# Mutations in a nanobody directed at an SCP2 domain

Target, an SCP2 domain-containing protein from Alphaproteobacteria: MRQTEIVTATDLLLAAAAGAFRKPFGAVLKIAPEGAPAIFVDGRTDPCAVAHSPPGGAPPVCVWRAGADTLLRIFQGGRALESAYLSGRLKISGDMSVMARLILESSP

Starting nanobody (VHH): QVQLQESGGGLVQAGGSLRLSCAASGSVSKNSLWTWYRQAPGKQREWVATMDNFGESSYASSVEGRFTLSRDNAKNTVYLQMNSLKPEDTAVYYCNLLGEPNAYWGQGTQVTVSS

Structure prediction before any mutation:
């Protein structure tokens, strides 16, 4: 993937994550897109902070791995998160209790 | 149950290097996150580094570029290579497994960096 294409996908993923992760969930989540830079969601703050750098003070206790297209669908809301996990398109590691606390909002 | 044993600490001059080991006894879930913390006297325990089960590592900003995680699956062991050590890195270093409810904290390993 050319550098321009990577930056564009990175911009879309970061923006989509910011729109989806609005409510705190008391932890740090690492989202590791295949072929793109990681995104860190600091769910200890209201609103959640979303960035490419790990937030200070706590480990990412839960890690997601998926393709960028899968992540974009997840960030749209609905049942996409559950569907991606059950199909194996989304892999999750670490503290699974985070998943029970997440509320993803639909993007306009 | 998983028992964790940290080792490899010691006394080193500033600018020096150490390699810490974290060995697990028992079965570790493939979904667990190997995580290093440290605690200096009178301070709260702070996160240092995490290795996910996909082989990617994340580091606290205070150590990024100086510390490197690696894993030896045959030995069920994770290593923390600490280079360019500073007096501020002086602490007891602990490892643990996030996502492994039956893992217990070990005693840690002391790292002391002198000027």
């Amino acid at each position: 993937m050319r550098q321009t294409e990577i930056v564009t996908a990175t911009d879309l993923l970061l923006a989509a994550a910011a729109g989806a992760f609005r409510k705190p969930f008391g932890a740090v989540l690492k989202i590791a897109p295949e072929g793109a830079p990681a995104i860190f969601v600091d769910g200890r703050t209201d609103p959640c902070a979303v960035a490419h750098s790990p937030p200070g003070g706590a480990p990412p206790v839960c890690v997601w791995r998926a393709g960028a297209d899968t992540l974009l669908r997840i960030f749209q809301g609905g049942r996409a998160l559950e569907s991606a996990y059950l199909s194996g398109r989304l892999k999750i590691s670490g503290d699974m209790s985070v998943m029970a606390r997440l509320i993803l909002e639909s993007s306009p | 149950q998983v028992q964790l044993q940290e080792s490899g600490g010691g006394l080193v001059q500033a600018g020096g290097s150490l390699r810490l080991s974290c060995a697990a006894s028992g079965s570790v879930s493939k979904n667990s996150l190997w995580t290093w913390y440290r605690q200096a006297p009178g301070k709260q325990r702070e996160w240092v580094a995490t290795m996910d089960n996909f082989g990617e590592s994340s580091y606290a900003s205070s150590v990024e570029g100086r510390f490197t995680l690696s894993r030896d699956n045959a030995k069920n062991t994770v290593y923390l290579q600490m280079n360019s050590l500073k007096p501020e890195d002086t602490a007891v270093y602990y490892c643990n497994l996030l996502g492994e409810p039956n893992a217990y904290w070990g005693q840690g390993t002391q790292v002391t960096v002198s000027s």

The site comprises target strands bearing K30, F40, V63, R65 and S93, a proline-rich loop from P54 to V61, and the G94–M96 stretch. Nanobody CDR1 lies over V61, V63, S93 and G94, CDR2 faces K30 and R65, and framework Y37 and W47 meet the prolines. Both chains are numbered sequentially, not by an antibody scheme.

All structures and binding outcomes here are predictions from a modelled interface, not measurements. Each round mutates the best design so far and is compared with it.

## Round 1: N31S/L33I

In CDR1, N31 touches target S93 and forms a backbone hydrogen bond with target G94, while L33 rests against target V61, V63, S93 and G94. Computed binding goes down sharply. S31 preserves its contacts, but I33 loses both valines, and the salt bridge from D52 to target K30 disappears. Isoleucine's earlier branch may fit this hydrophobic patch poorly.

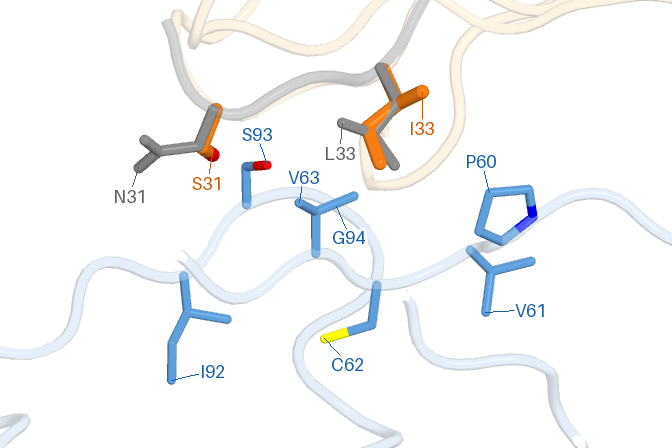
L33I and N31S near target V61, V63, S93 and G94, with old side chains gray, new ones orange and target residues blue. Only one of the repeated predictions is pictured each time, with dashes for its possible hydrogen bonds; some don't hold up in repeat predictions, and the text doesn't count them.

## Round 2: D52T/Y59S/L98I/G99S

D52 pairs with target K30, and L98 contacts target P59 and V61; Y59 and G99 only graze the target. The variant comes out far behind in the prediction, with no reliable bound structure. Losing a charge and reshaping the leucine could both contribute.

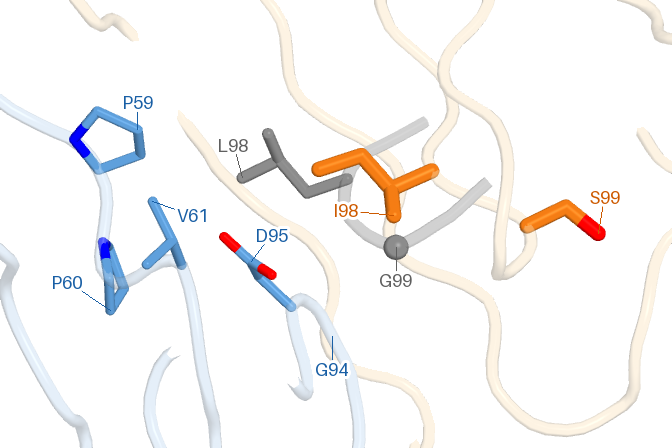
L98I and G99S, overlaid on the earlier pose, near target P59, V61, G94 and D95.

## Round 3: N31G/L33E/F54Y/L98I

Alongside N31, L33 and L98, this round changes CDR2's F54, which leans on target V63, R65 and K91. Predicted affinity decreases greatly, and the model cannot place the nanobody with confidence. A carboxylate facing the target's valines is a plausible cause.

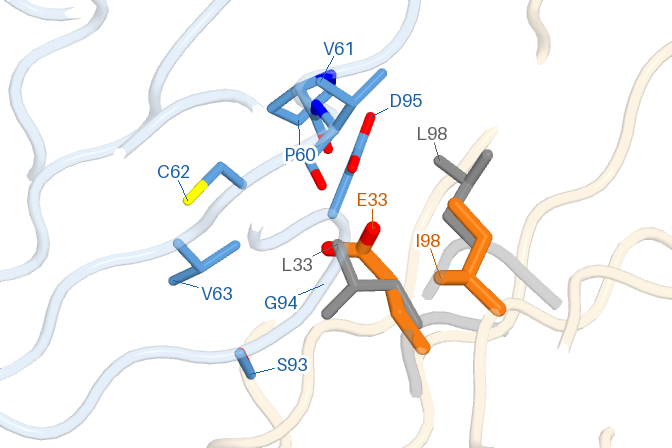
L98I and L33E, overlaid on the earlier pose, near target V61, V63 and G94.

## Round 4: E56D/P101T

CDR2's E56 forms salt bridges with target K30 and R65; CDR3's P101 has no lasting contact. The pair comes out ahead in the prediction and is carried forward.

D56 concentrates on target K30, while D52 lets go of it. Nanobody T50 now meets target P60, the S57 backbone bonds to target K30, and E100 gains a backbone hydrogen bond with target M96. The shorter acid may reseat CDR2, or removing proline may free CDR3, although T101 itself stays out of contact.

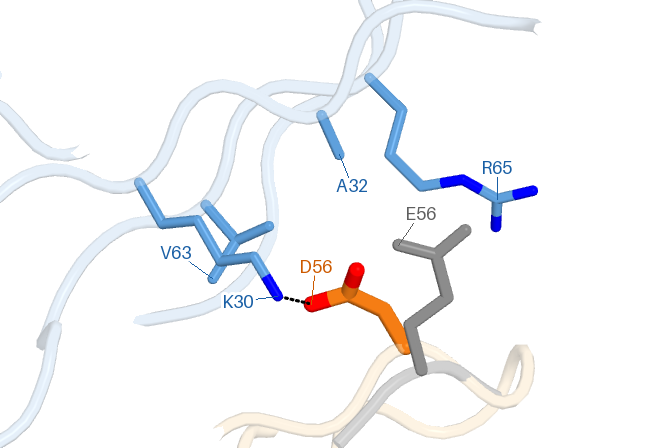
E56D near target K30, V63 and R65.

## Round 5: N31I/S32G/L33V/S58N

N31, S32 and L33 line the target around S93 and G94, while S58 hydrogen-bonds to target K30 and touches target F40. By the model, the variant is much less likely to bind, and its placement is uncertain. Valine may be too short to replace L33.

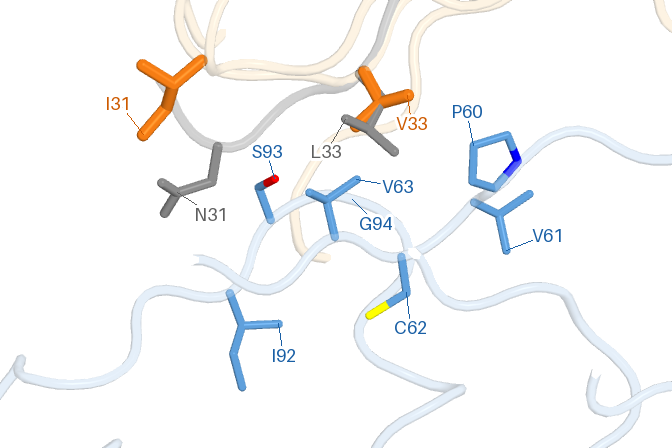
L33V and N31I near target V61, V63, S93 and G94.

## Round 6: N31T/T35Y/D56T/S58Y

N31 bonds to target G94, T35 touches target P59, and D56 and S58 both engage target K30. Computed binding goes down steeply.

Y35 hydrogen-bonds to the target P60 backbone, and Y58 spreads over target F40, P54 and P60. However, framework Y37 and W47 lose proline contacts, and T56 offers the lysine only a neutral hydrogen bond. The bulky tyrosines probably displace the framework.

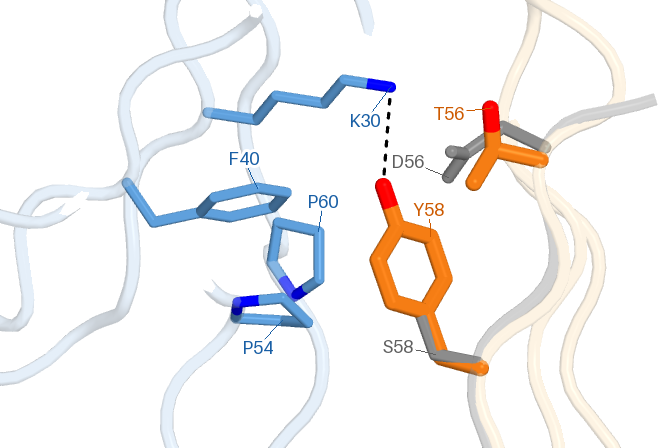
S58Y and D56T near target K30, F40, P54 and P60, with the old binder overlaid on the new pose.

## Round 7: L33Q/T50Q/S57W/S58E

L33 covers the target's valines, T50 touches target P60, and S57 and S58 bond to target K30. The set is predicted to be very harmful, and no dependable complex emerges. A polar residue at 33 and enlarged CDR2 side chains are both possible causes.

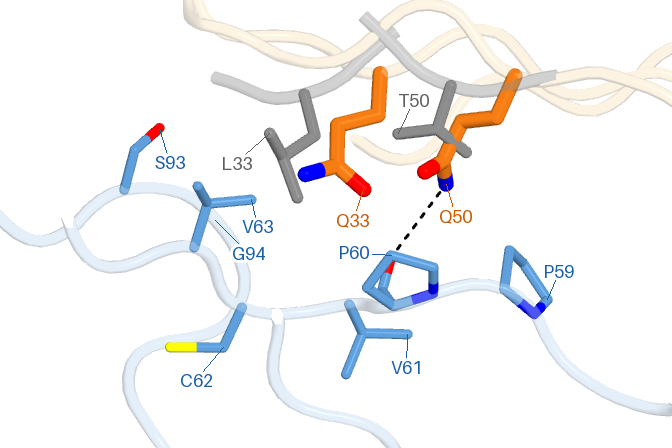
L33Q and T50Q near target P60, V61 and V63.

## Round 8: S32G/Y59S

S32 only brushes target S93, as nanobody Y59 does target P54. Predicted affinity is essentially unchanged, and the pair is not kept. Both replacements remain peripheral, which likely explains the tolerance, although S58 trades its hydrogen bond to target K30 for simple contact.

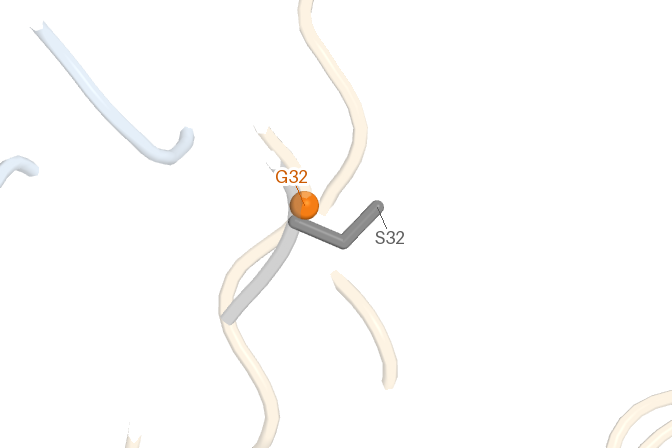
S32G, with no target residue near enough to draw.

## Round 9: K30S/S58D/L98F/E100F

The nanobody's own K30 has no stable contact, whereas S58 bonds to the target's K30. L98 touches target V61 and D95, and E100 lies along target M96. The variant comes out behind in the prediction.

D58 forms a salt bridge with target K30, D52 and D56 pair with target R65, and F100 adds a backbone bond to target G94. But F98 loses target V61 and T50 loses target P60, which may outweigh those gains.

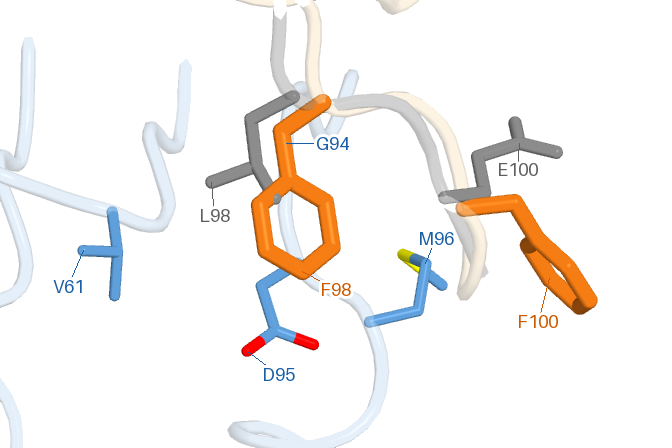
E100F and L98F near target V61, G94, D95 and M96.

## Round 10: T50N/D52L/F54V/S57G

In CDR2, T50 meets target P60, D52 skims target R65 and S93, F54 rests on that arginine, and S57 bonds to target K30. Computed binding goes far down, without a trustworthy pose. Stripping both an acid and a ring from around the arginine may be responsible.

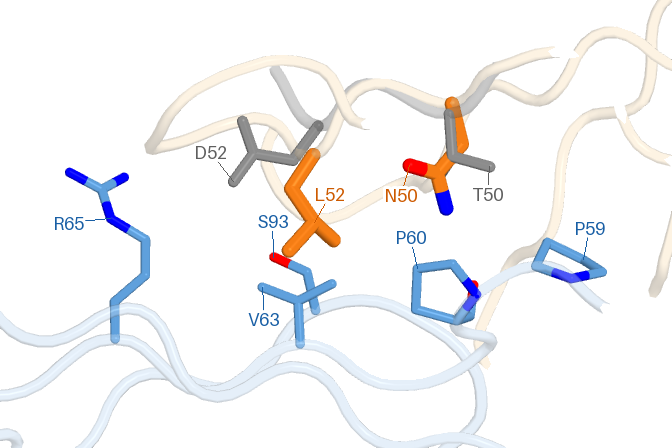
D52L and T50N, overlaid on the earlier pose, near target P60, V63 and R65.

## Round 11: N31T/F54Y/S57T/S58D

N31 bonds to target G94, F54 rests on target R65, and S57 and S58 bond to target K30. Predicted affinity increases, making this the best design so far.

T31 and Y54 retain their predecessors' contacts, while T57 loses its bond. D58 touches target F40 and takes over the salt bridge to target K30, D52 and D56 pair with target R65, and N53 bonds to target S93. Giving each basic residue acidic partners plausibly helps, but the same pairing accompanied a predicted loss in round 9, so S58D cannot take sole credit.

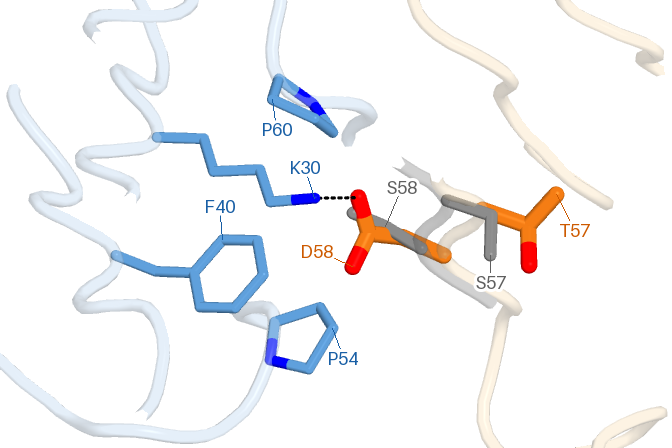
S58D and S57T near target K30, F40, P54 and P60.

## Round 12: D58G/Y59S

D58 engages target K30 and F40, while Y59 sits at the edge of target P54. The pair is predicted to be severely harmful, and the model finds no convincing complex. Since Y59S was tolerated in round 8, losing the D58 side chain is the likelier cause.

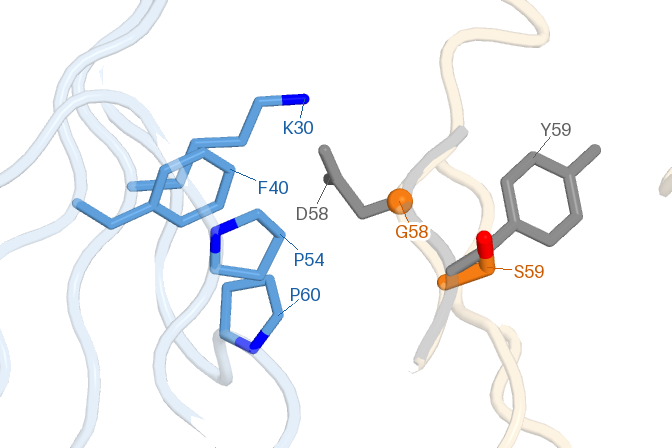
D58G and Y59S, overlaid on the earlier pose, near target K30, F40 and P54.

## Round 13: T31I/L33F/L98G/G99I

T31 bonds to target G94, L33 and L98 share target V61, and G99 lies just beside target G94 and D95. The variant is far less likely to bind, by the model.

F33 still reaches the valines, but I31, G98 and I99 make no sustained contact, and the hydrogen bonds to target S93, G94 and M96 vanish. The mutations appear to loosen the grip on this whole stretch.

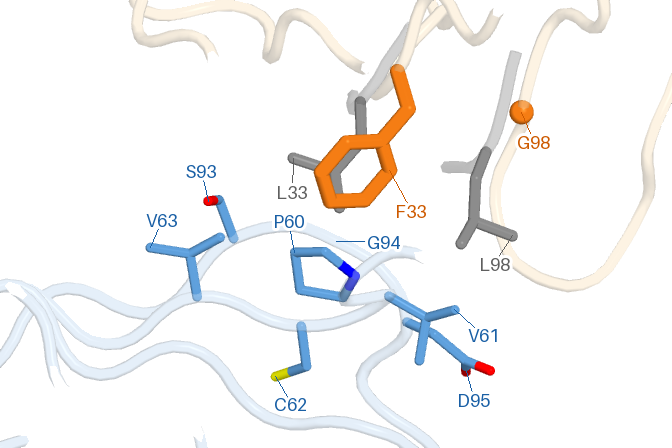
L33F and L98G near target V61, V63, G94 and D95.

## Round 14: L33Y/D52N/N53Y/Y54R

L33 covers the target's valines, D52 and Y54 engage target R65, and N53 bonds to target S93. Predicted affinity decreases drastically, leaving no credible pose. The tyrosines may crowd the site, and R54 would put positive charge beside the target's arginine just as a neighbouring acid is removed.

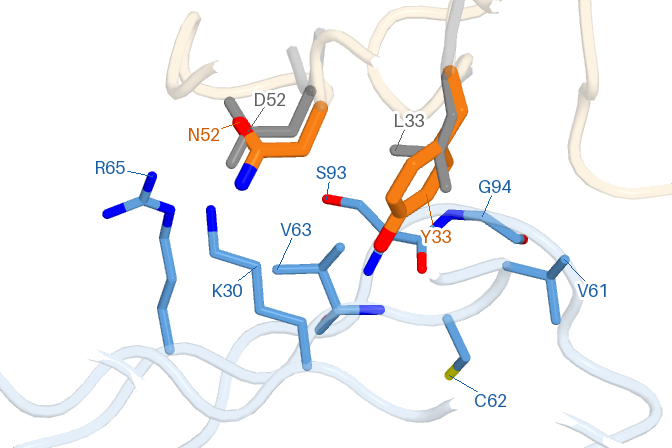
L33Y and D52N, overlaid on the earlier pose, near target V61, V63, R65 and S93.

## Round 15: T31N/S32A/L98R/E100F

T31 and E100 make backbone bonds to target G94 and M96 respectively, L98 touches target V61 and D95, and S32 has no steady partner. Computed binding stays about level, and the set is not adopted.

N31 keeps its bond, and R98 keeps both contacts, perhaps through its long aliphatic stem. F100 adds target I92 and a backbone bond to target G94, with no net predicted benefit.

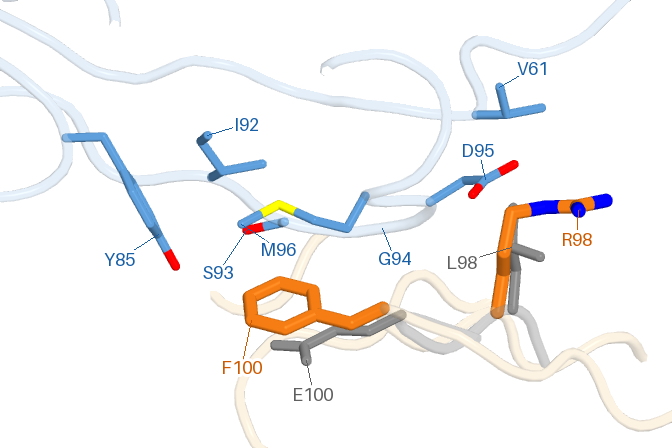
E100F and L98R near target V61, I92, D95 and M96.

## Round 16: T31V/Y54F/D56T/E100S

T31 and E100 hold the target backbone, while Y54 and D56 engage target R65. The variant comes out behind in the prediction. V31 and S100 preserve the backbone bonds and F54 still meets the arginine, but T56 replaces a salt bridge with a hydrogen bond. That lost charge is the likeliest explanation.

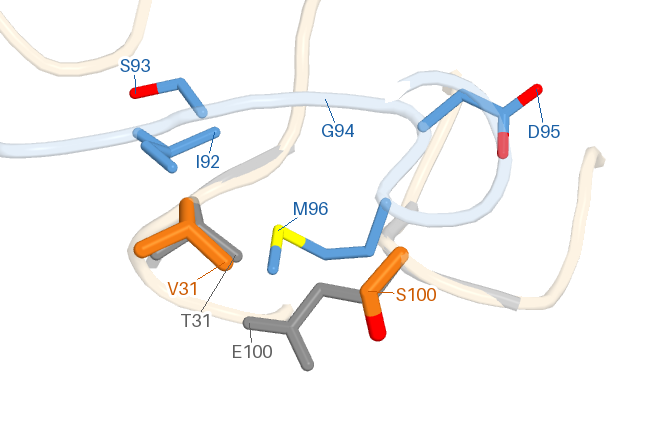
E100S and T31V near target S93, G94 and M96.

## The resulting design

The best design overall comes from round 11. It carries N31T/F54Y/E56D/S57T/S58D/P101T, has a confidently modelled interface, and comes out ahead of the start in the prediction.

Final sequence: QVQLQESGGGLVQAGGSLRLSCAASGSVSKTSLWTWYRQAPGKQREWVATMDNYGDTDYASSVEGRFTLSRDNAKNTVYLQMNSLKPEDTAVYYCNLLGETNAYWGQGTQVTVSS

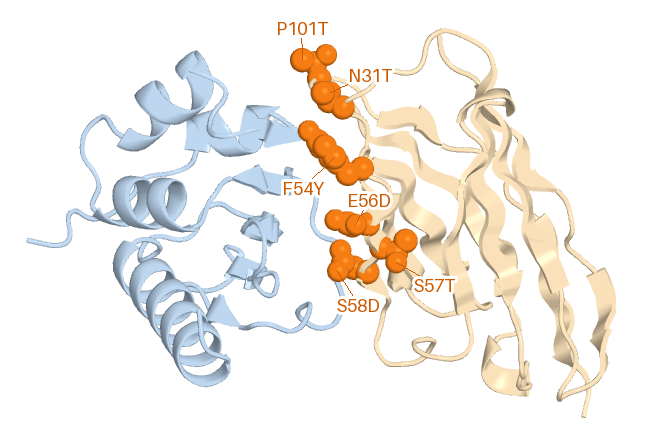
The final complex, with the target pale blue, the nanobody pale orange and side chains that differ from the start as orange spheres.

## What this target wants from a binder

The predictions favor an acidic CDR2, with D58 against target K30 and F40, and D52 and D56 against target R65. An aromatic residue at nanobody position 54 rests on that arginine, and N53 bonds to target S93. They also favor leucine at 33, over target V61 and V63: every variant replacing it falls far behind, though always with other mutations present.

Nanobody positions 31 and 100 bond through their backbones to target G94 and M96 and accept several side chains. Position 98 appears to need a side chain that still reaches target V61, as leucine and arginine do, while 32 and 59 look permissive. The predictions argue against neutralizing the CDR2 acids, and against added bulk at 35 and 58 that may pull Y37 and W47 off the target's prolines.